# Nanobody variants against a ribonuclease P protein

Target, the ribonuclease P protein component from Pseudomonadota (possibly one domain of it): MVISKKIYHSSYSSIFFDDDSPDLKLKIVVKKKDYSLAVQRNKIKRWIREIFNKNLLNNGYVVVVRSGFLETGFKNISSDFQTALDNFVKGR

Starting nanobody: QVQLQESGGGLVQAGGSLRLSCAASGYTGIIDLMGWYRQAPGKEREFVAAIWDFGLTIYADSVKGRFTISRDNAKNTVYLQMNSLKPEDTAVYYCAAGDLDPDDMDYWGQGTQVTVSS

Modelled complex:
Amino acid sequence: MVISKKIYHSSYSSIFFDDDSPDLKLKIVVKKKDYSLAVQRNKIKRWIREIFNKNLLNNGYVVVVRSGFLETGFKNISSDFQTALDNFVKGR
Amino acid sequence: QVQLQESGGGLVQAGGSLRLSCAASGYTGIIDLMGWYRQAPGKEREFVAAIWDFGLTIYADSVKGRFTISRDNAKNTVYLQMNSLKPEDTAVYYCAAGDLDPDDMDYWGQGTQVTVSS
Repeated sequence: MVISKKIYHSSYSSIFFDDDSPDLKLKIVVKKKDYSLAVQRNKIKRWIREIFNKNLLNNGYVVVVRSGFLETGFKNISSDFQTALDNFVKGR
Repeated sequence: QVQLQESGGGLVQAGGSLRLSCAASGYTGIIDLMGWYRQAPGKEREFVAAIWDFGLTIYADSVKGRFTISRDNAKNTVYLQMNSLKPEDTAVYYCAAGDLDPDDMDYWGQGTQVTVSS
């Protein structure tokens, strides 16, 4: 039996792989309570899609975003996500 | 102050079913993440299941296929339908609430006893 796996956790984001829906396209959750402006939420989604596309990853992944994401910056987030995604993919 | 109140625990024979409920009060808005945990005598507390307000669910391997987590966002209430119960499921079941990570929950209930007899 396979369950969802936690790939990454920090104060600003978590990444899961949904073992129950592995064919569902990348889901990005950014709430208005954390980022009230649509331009901010769209920027966050663009950053995450870029990181996943660069790694040829999409289906099955869920990224949950909290406050502090934009403030952390694309370079730092890309590095953090990359390390976690590499470990998850290699360990499968 | 957020308070969580579990209900629905009790004694049941192996193969039976129970439905746990947990209502949150003292929170404004929809709680992002709710979950169930359990602690058997002499063991550490372990994760059972969690559900985010947007519907993602995760389960421990030991309960997947037998337990179903669900929630009512309007009531900030989470449910655990436990089917095909085994003596190994005997534990105090705790409700918890948080926002991002089921390993880092902010609020905990008092627990409800579930006892599965053989």

The site considered here included target strands carrying H9, S14, F16, K27, V29, V62 and V64, and loops carrying M1 to K6, D18 to D20, K31 and R66. Nanobody residues are numbered sequentially along the chain, not by an antibody scheme. All structures and effects came from computation, and none from experiment.

Each variant was built on the best design so far, called the reference, and compared with it. The first reference was the starting nanobody, which could not be placed reliably on the target.

## CDR2 and the neighboring loops

The first variant combined W52K, D53Y and L56K in CDR2 and was predicted to destabilize binding. It added positive charge to the loop while removing two hydrophobic side chains and an acid. Neither it nor the reference had a dependable binding mode, so contacts could not explain the result.

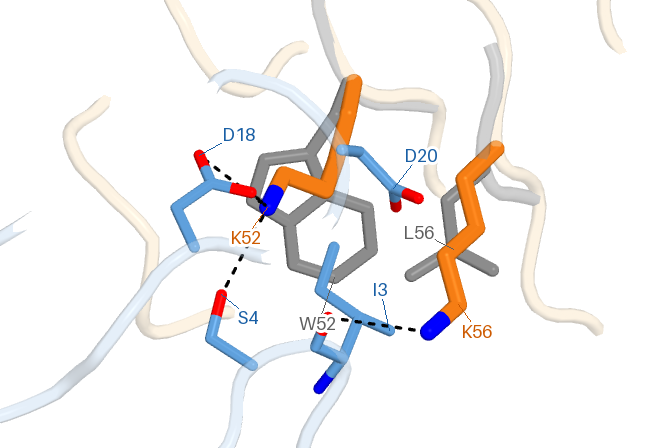
L56K and W52K near target I3, S4, D18 and D20, with the old binder overlaid on the new pose, old side chains in gray, new ones in orange and target residues in blue. Here and below, any dashes link polar atoms that lie close in one sampled model; the text counts only contacts that most of the models share.

For D32A, F54K and D101E, one substitution in each CDR, the predicted affinity declined from the reference. The variant lost an acid and an aromatic ring, gained a lysine and lengthened another acid. Its placement remained uncertain, and no single substitution could be blamed.

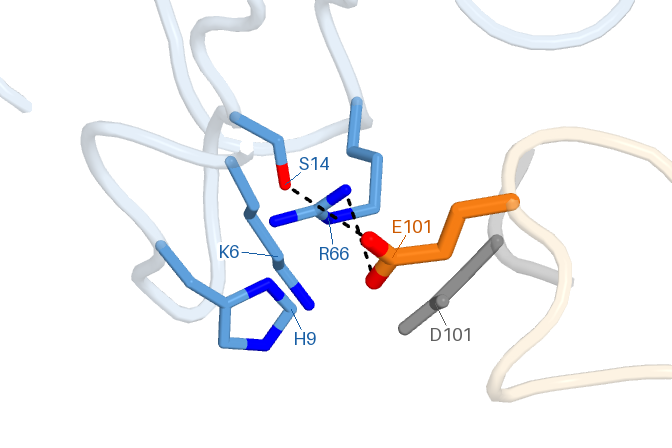
D101E near target K6, H9, S14 and R66, with the old binder overlaid on the new pose.

Together, D53N, F54I and D101S disfavored binding in the model. Two negative charges became neutral polar groups, and a flat ring became a branched aliphatic side chain. Again there were no trustworthy contacts to compare.

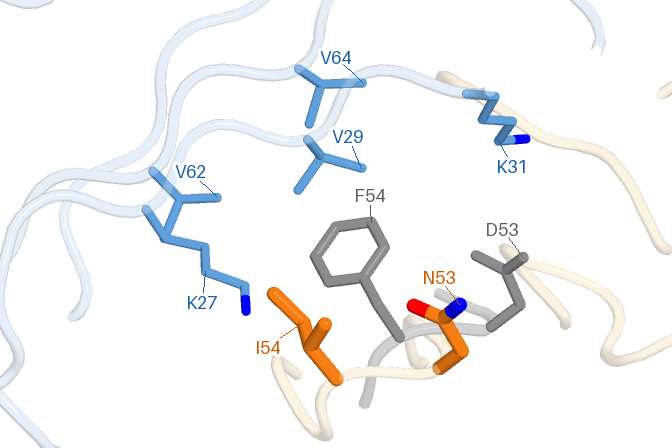
F54I and D53N with target K27, V29, K31, V62 and V64.

According to the prediction, D53S alone made the binder worse at holding the target. Losing a carboxylate could be costly against a lysine-rich protein, but without a settled pose this was only an inference from charge. The starting nanobody remained the reference.

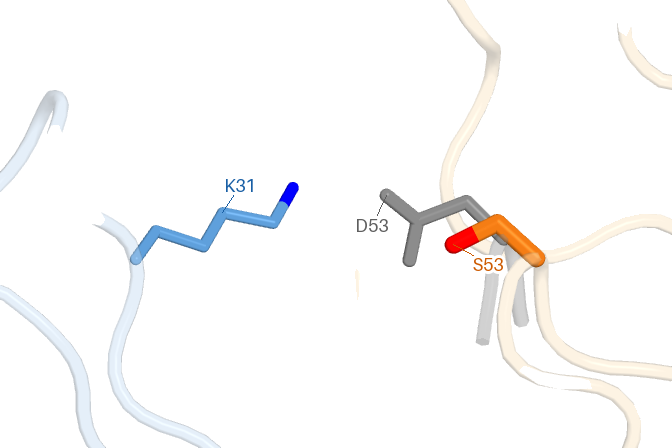
D53S with target K31.

## Positions 52 and 100 and their surroundings

The variant with W52V, I58L and L100Y was computed to be about neutral for binding. It did adopt a defined pose. Binder L58 lay against target I3 and K5, while Y100 rested on target F16 and V64 and hydrogen-bonded to K31. The small V52 made no consistent contact. A clearer pose did not amount to an overall gain, and the substitutions were not carried forward.

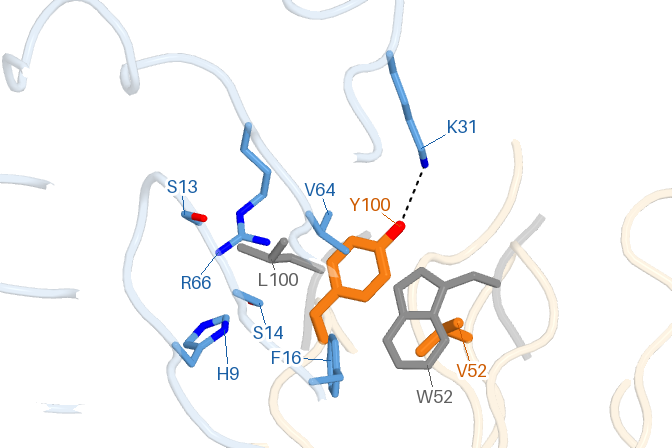
L100Y and W52V with target H9, S14, F16, K31, V64 and R66.

With W52F, F54I and L100Y, the expected affinity fell below that of the reference. This variant shared Y100 with the previous one but had no reliable placement, so that tyrosine was evidently not enough to anchor the binder.

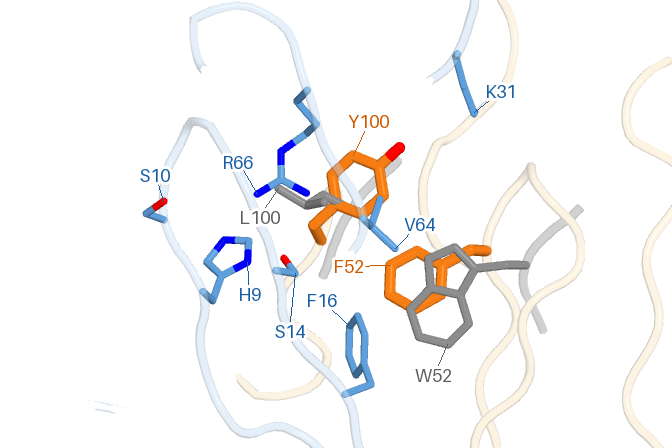
L100Y and W52F with target H9, S14, F16, K31, V64 and R66.

L56E, L100R and P102I were jointly predicted to disfavor binding. Two leucines gave way to charged side chains, and CDR3 lost a proline that may have restrained its shape. The model offered no dependable contacts to distinguish these effects.

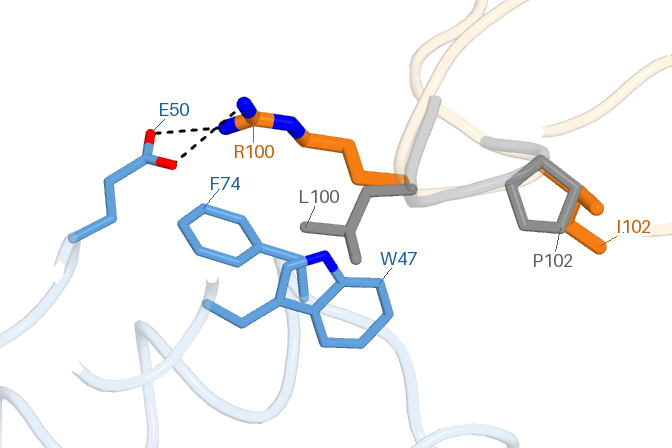
L100R and P102I near target W47, E50 and F74, with the old binder overlaid on the new pose.

L100V by itself left the binder worse at holding the target, according to the prediction. Valine keeps the hydrophobic character of leucine with less reach, though the unresolved pose could not show whether reach was the issue. The reference was unchanged.

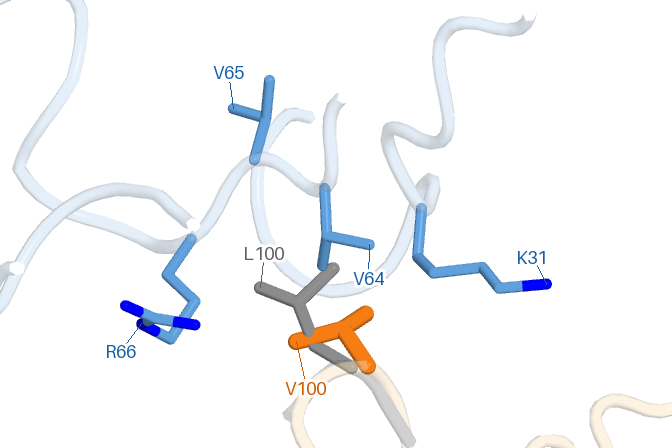
L100V near target K31, V64, V65 and R66, with the old binder overlaid on the new pose.

## The loops over the target strands

The variant carrying D32F, W52Y and I58L was predicted to stabilize binding and became the reference. Where the starting nanobody had no clear interface, binder F32 now covered target V29, K31 and V64. Y52 met target F16, and L58 lay against target I3, K5 and F16.

These partners offer largely nonpolar surfaces, including the hydrocarbon stems of the lysines, which plausibly suited the aromatic rings and the leucine. I58L had also been present in the only earlier variant with a defined pose, but it was never tested alone, so the gain belonged to the three substitutions together.

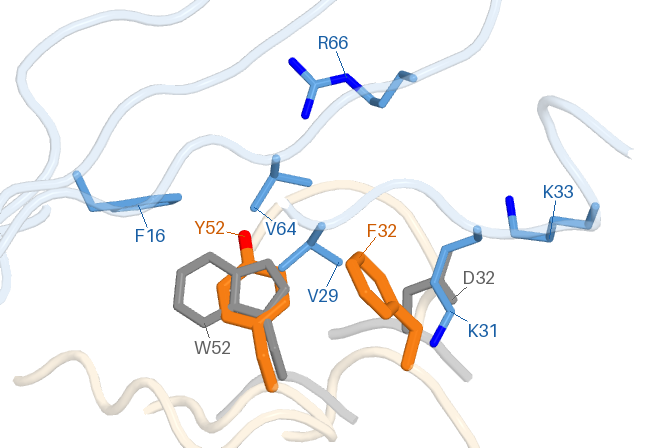
D32F and W52Y with target F16, V29, K31, K33, V64 and R66.

For F32D, D99T and L100F, the predicted affinity showed a large improvement, and this variant became the reference. Binder L100 had contacted only target R66, whereas F100 spread across H9, Y12, S13, S14, V64 and R66. Binder position 99 traded a salt bridge with target K33 for simple packing against it. Position 32 made the opposite trade, giving up its packing for a salt bridge with target K31.

Nearby, binder Y52 reached target V64, L56 reached V62, and D101 gained a hydrogen bond to S14. Binder F54 lost touch with target V64, and T57 lost a hydrogen bond to K5. The broad footprint of F100 was an attractive explanation for the gain, although this variant could not separate the three substitutions.

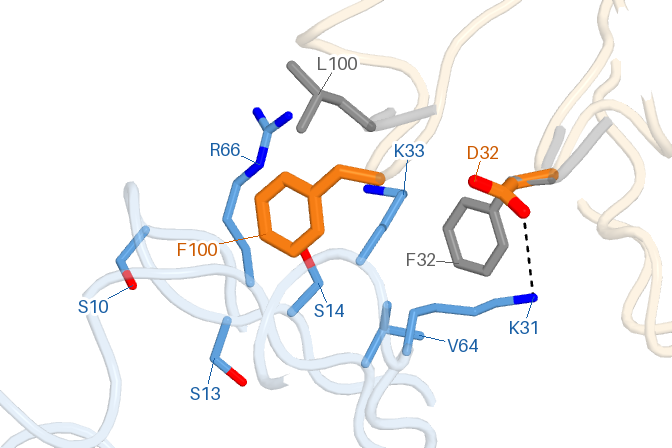
L100F and F32D with target S10, S13, S14, K31, K33, V64 and R66.

## The end of CDR3 and the target's N-terminal segment

D103N strongly disfavored binding in the model. Binder D103 had formed a salt bridge with target K6 and rested against H9, while the asparagine only grazed M1, I3 and K6. The rest of the interface shifted too: binder F54 and T57 recovered their earlier contacts, but Y52, L56 and F100 lost those with target V64, V62 and Y12, respectively. Since asparagine is nearly the same size as aspartate, the missing charge was the likely cause.

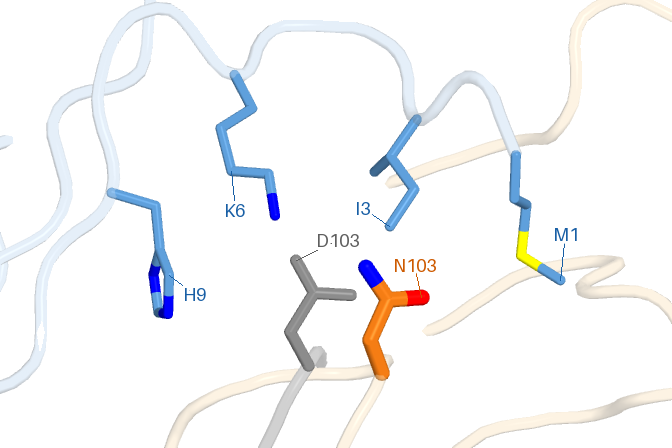
D103N with target M1, I3, K6 and H9.

According to the prediction, Y52W, D103N and M105Y made the binder much worse at holding the target. The pose was no longer reliable. In the reference, binder Y52 had contacted target F16 and V64, D103 had paired with K6, and M105 had no lasting partner. D103N had already been costly alone, so the effects of the two bulkier aromatics remained unknown.

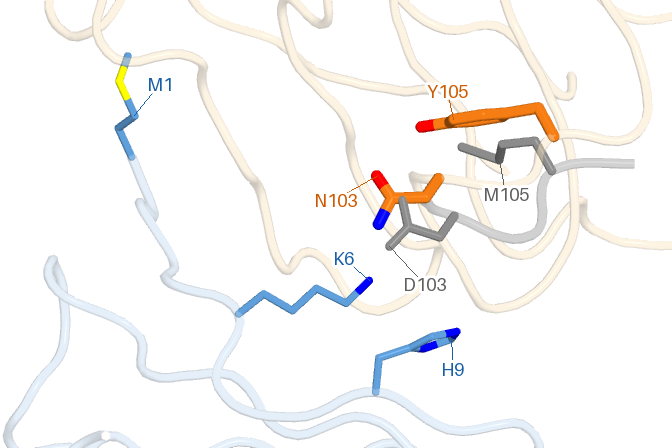
D103N and M105Y with target M1, K6 and H9.

The D104L variant was computed to be strongly destabilizing for binding. Binder D104 had only brushed target H9, and the leucine found no steady partner. Farther away, binder F54 left target K27 and V62 for V64, and Y52 lost its contact with V64. The slight direct contact did not explain so large a drop. The aspartate may have helped to shape CDR3 or to complement the target's positive charge.

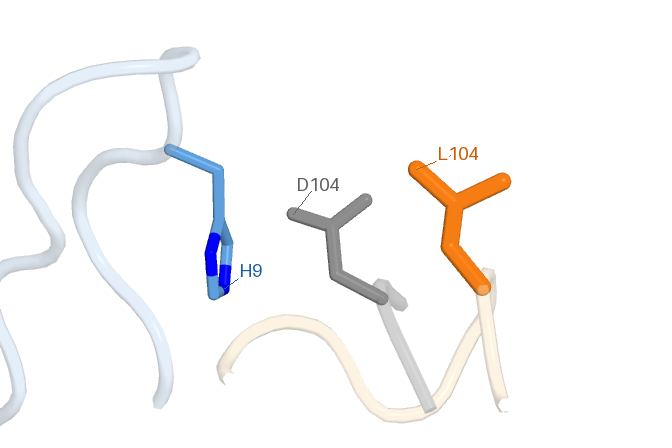
D104L with target H9.

## Across the three binding loops

With F54Y, T57W and L58F, the predicted affinity declined sharply from the reference. Binder F54 had sat against target K27, V29 and V62, the backbone of T57 had hydrogen-bonded to K5, and L58 had contacted I3, K5 and F16. All three replacements were larger, and the variant had no dependable pose. Crowding was a possible cause, but it could not be assigned to one position.

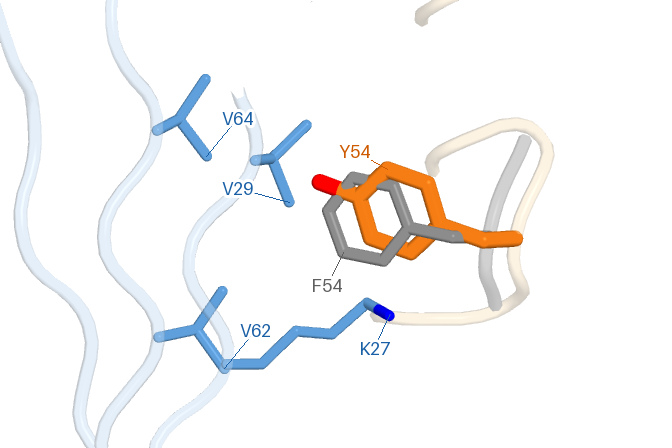
F54Y near target K27, V29, V62 and V64, with the variant overlaid on the earlier design's pose.

D53N, F100Y and D103N together were predicted to weigh heavily against binding. They removed the charges behind the salt bridges from binder D53 to target K31 and from binder D103 to target K6, and added a hydroxyl to the widely engaged ring at position 100. The placement became uncertain. With D103N present, the result said little about either of the other substitutions.

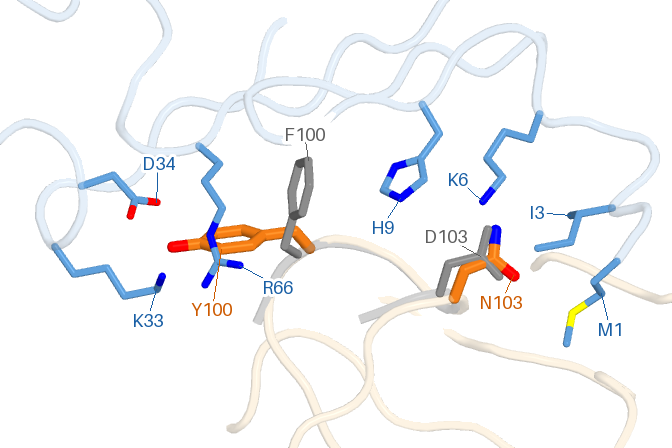
F100Y and D103N near target M1, I3, K6, H9, K33 and R66, with the variant overlaid on the earlier design's pose.

In the model, D53N, L56N and Y59W made the binder far worse at holding the target. Besides the D53 salt bridge, the reference had binder L56 lying against target F16, D18 and V62, while Y59 only skimmed I3 and S4. The variant did not settle into a clear pose. Losing a charge pair and placing an amide on a mostly nonpolar patch could each have contributed.

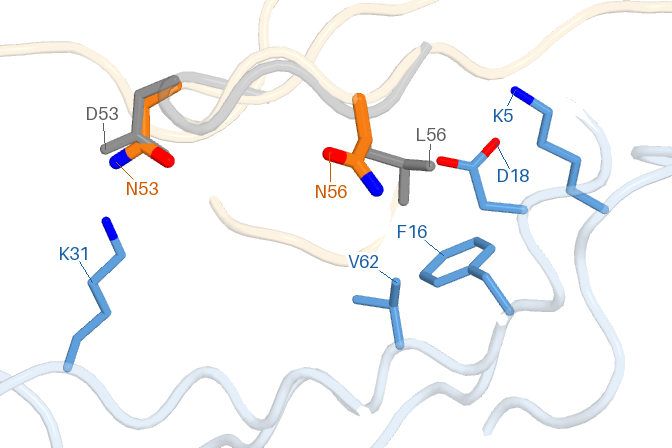
L56N and D53N near target K5, F16, D18, K31 and V62, with the variant overlaid on the earlier design's pose.

The single substitution F54Y was predicted to destabilize binding severely. Adding one hydroxyl to the ring that had lain against target K27, V29 and V62 was enough to leave the binder without a reliable pose. That patch may have lacked either room or a hydrogen-bonding partner for the group. This substitution could also have accounted for the decline when it accompanied T57W and L58F.

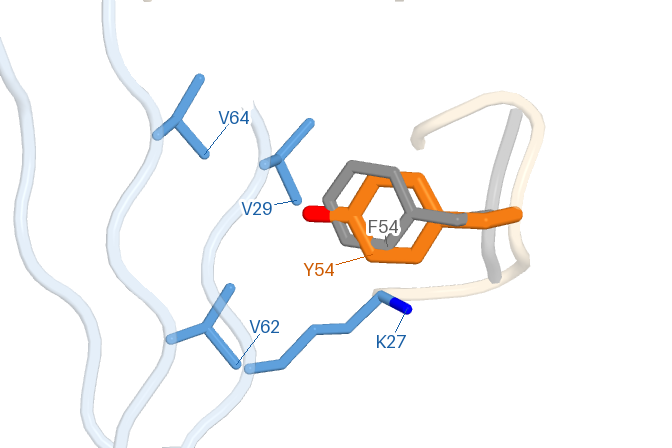
F54Y near target K27, V29, V62 and V64, with the variant overlaid on the earlier design's pose.

For D32F alone, the predicted affinity improved over the reference, and the substitution was kept. Binder position 32 gave up its salt bridge with target K31 and again covered V29, K31 and V64. Burying nonpolar surface was apparently worth more here than the charge pair. This also suggested that the earlier large gain had come from D99T, L100F or both, in spite of the accompanying F32D.

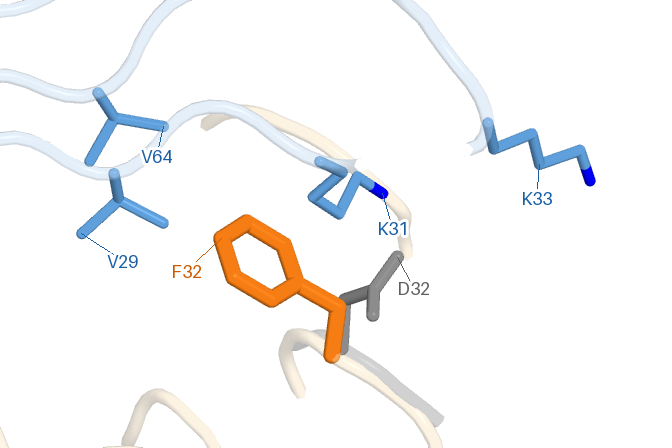
D32F with target V29, K31, K33 and V64.

F54Y, Y59S and D101E in combination strongly disfavored binding in the prediction. Binder D101 had formed a salt bridge with target K6 and hydrogen bonds to H9 and S14, while Y59 had been marginal. No dependable pose remained. The longer glutamate might have fitted that polar network poorly, but F54Y had already caused a large decline alone, so neither companion could be judged.

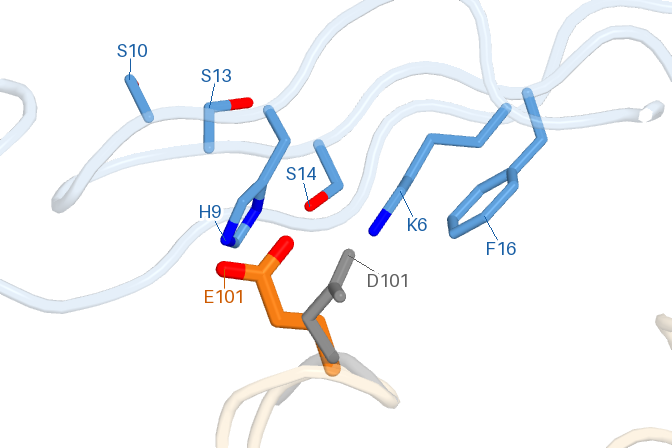
D101E near target K6, H9, S10, S13, S14 and F16, with the variant overlaid on the earlier design's pose.

## The complete interface

The best design overall carried D32F, W52Y, I58L, D99T and L100F. It had a confidently modelled interface and was predicted to bind far better than the starting nanobody.

Final nanobody: QVQLQESGGGLVQAGGSLRLSCAASGYTGIIFLMGWYRQAPGKEREFVAAIYDFGLTLYADSVKGRFTISRDNAKNTVYLQMNSLKPEDTAVYYCAAGTFDPDDMDYWGQGTQVTVSS

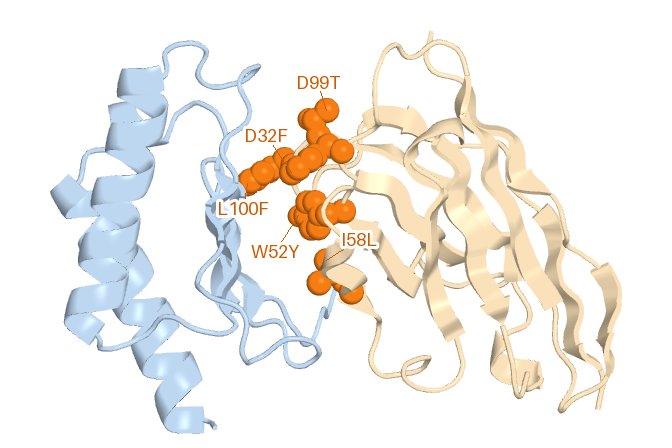
The whole final complex, with the target in pale blue, the binder in pale orange and side chains that differ from the start as orange spheres.

The predictions favored aromatic and aliphatic side chains over the target's strands. Binder F32, Y52, F54, L56 and L58 together covered the surface around target F16, V29, V62 and V64, while F100 extended from target V64 and R66 to H9 and S14. Single substitutions supported phenylalanine over aspartate at position 32 and over tyrosine at position 54. Y52, L58, T99 and F100 were supported only as members of groups.

Beside this nonpolar surface, the predictions favored acidic side chains. Binder D101 and D103 paired with target K6, and D101 and D104 hydrogen-bonded to H9 in the final model. Binder P102 and the framework residues Y37 and F47 lay against the target's M1 and I3 region. At the edges, binder T57 hydrogen-bonded to target K5 and binder K64 paired with target D19.

The changes to avoid, by these predictions, were a hydroxyl on the ring at position 54 and the loss of aspartate at 103 or 104. Removing D53 was also unfavorable in every variant that did so, though it was isolated only in the starting nanobody. Overall, the models favored closely fitting hydrophobic side chains on the strands, with the acidic end of CDR3 preserved next to target K6 and H9.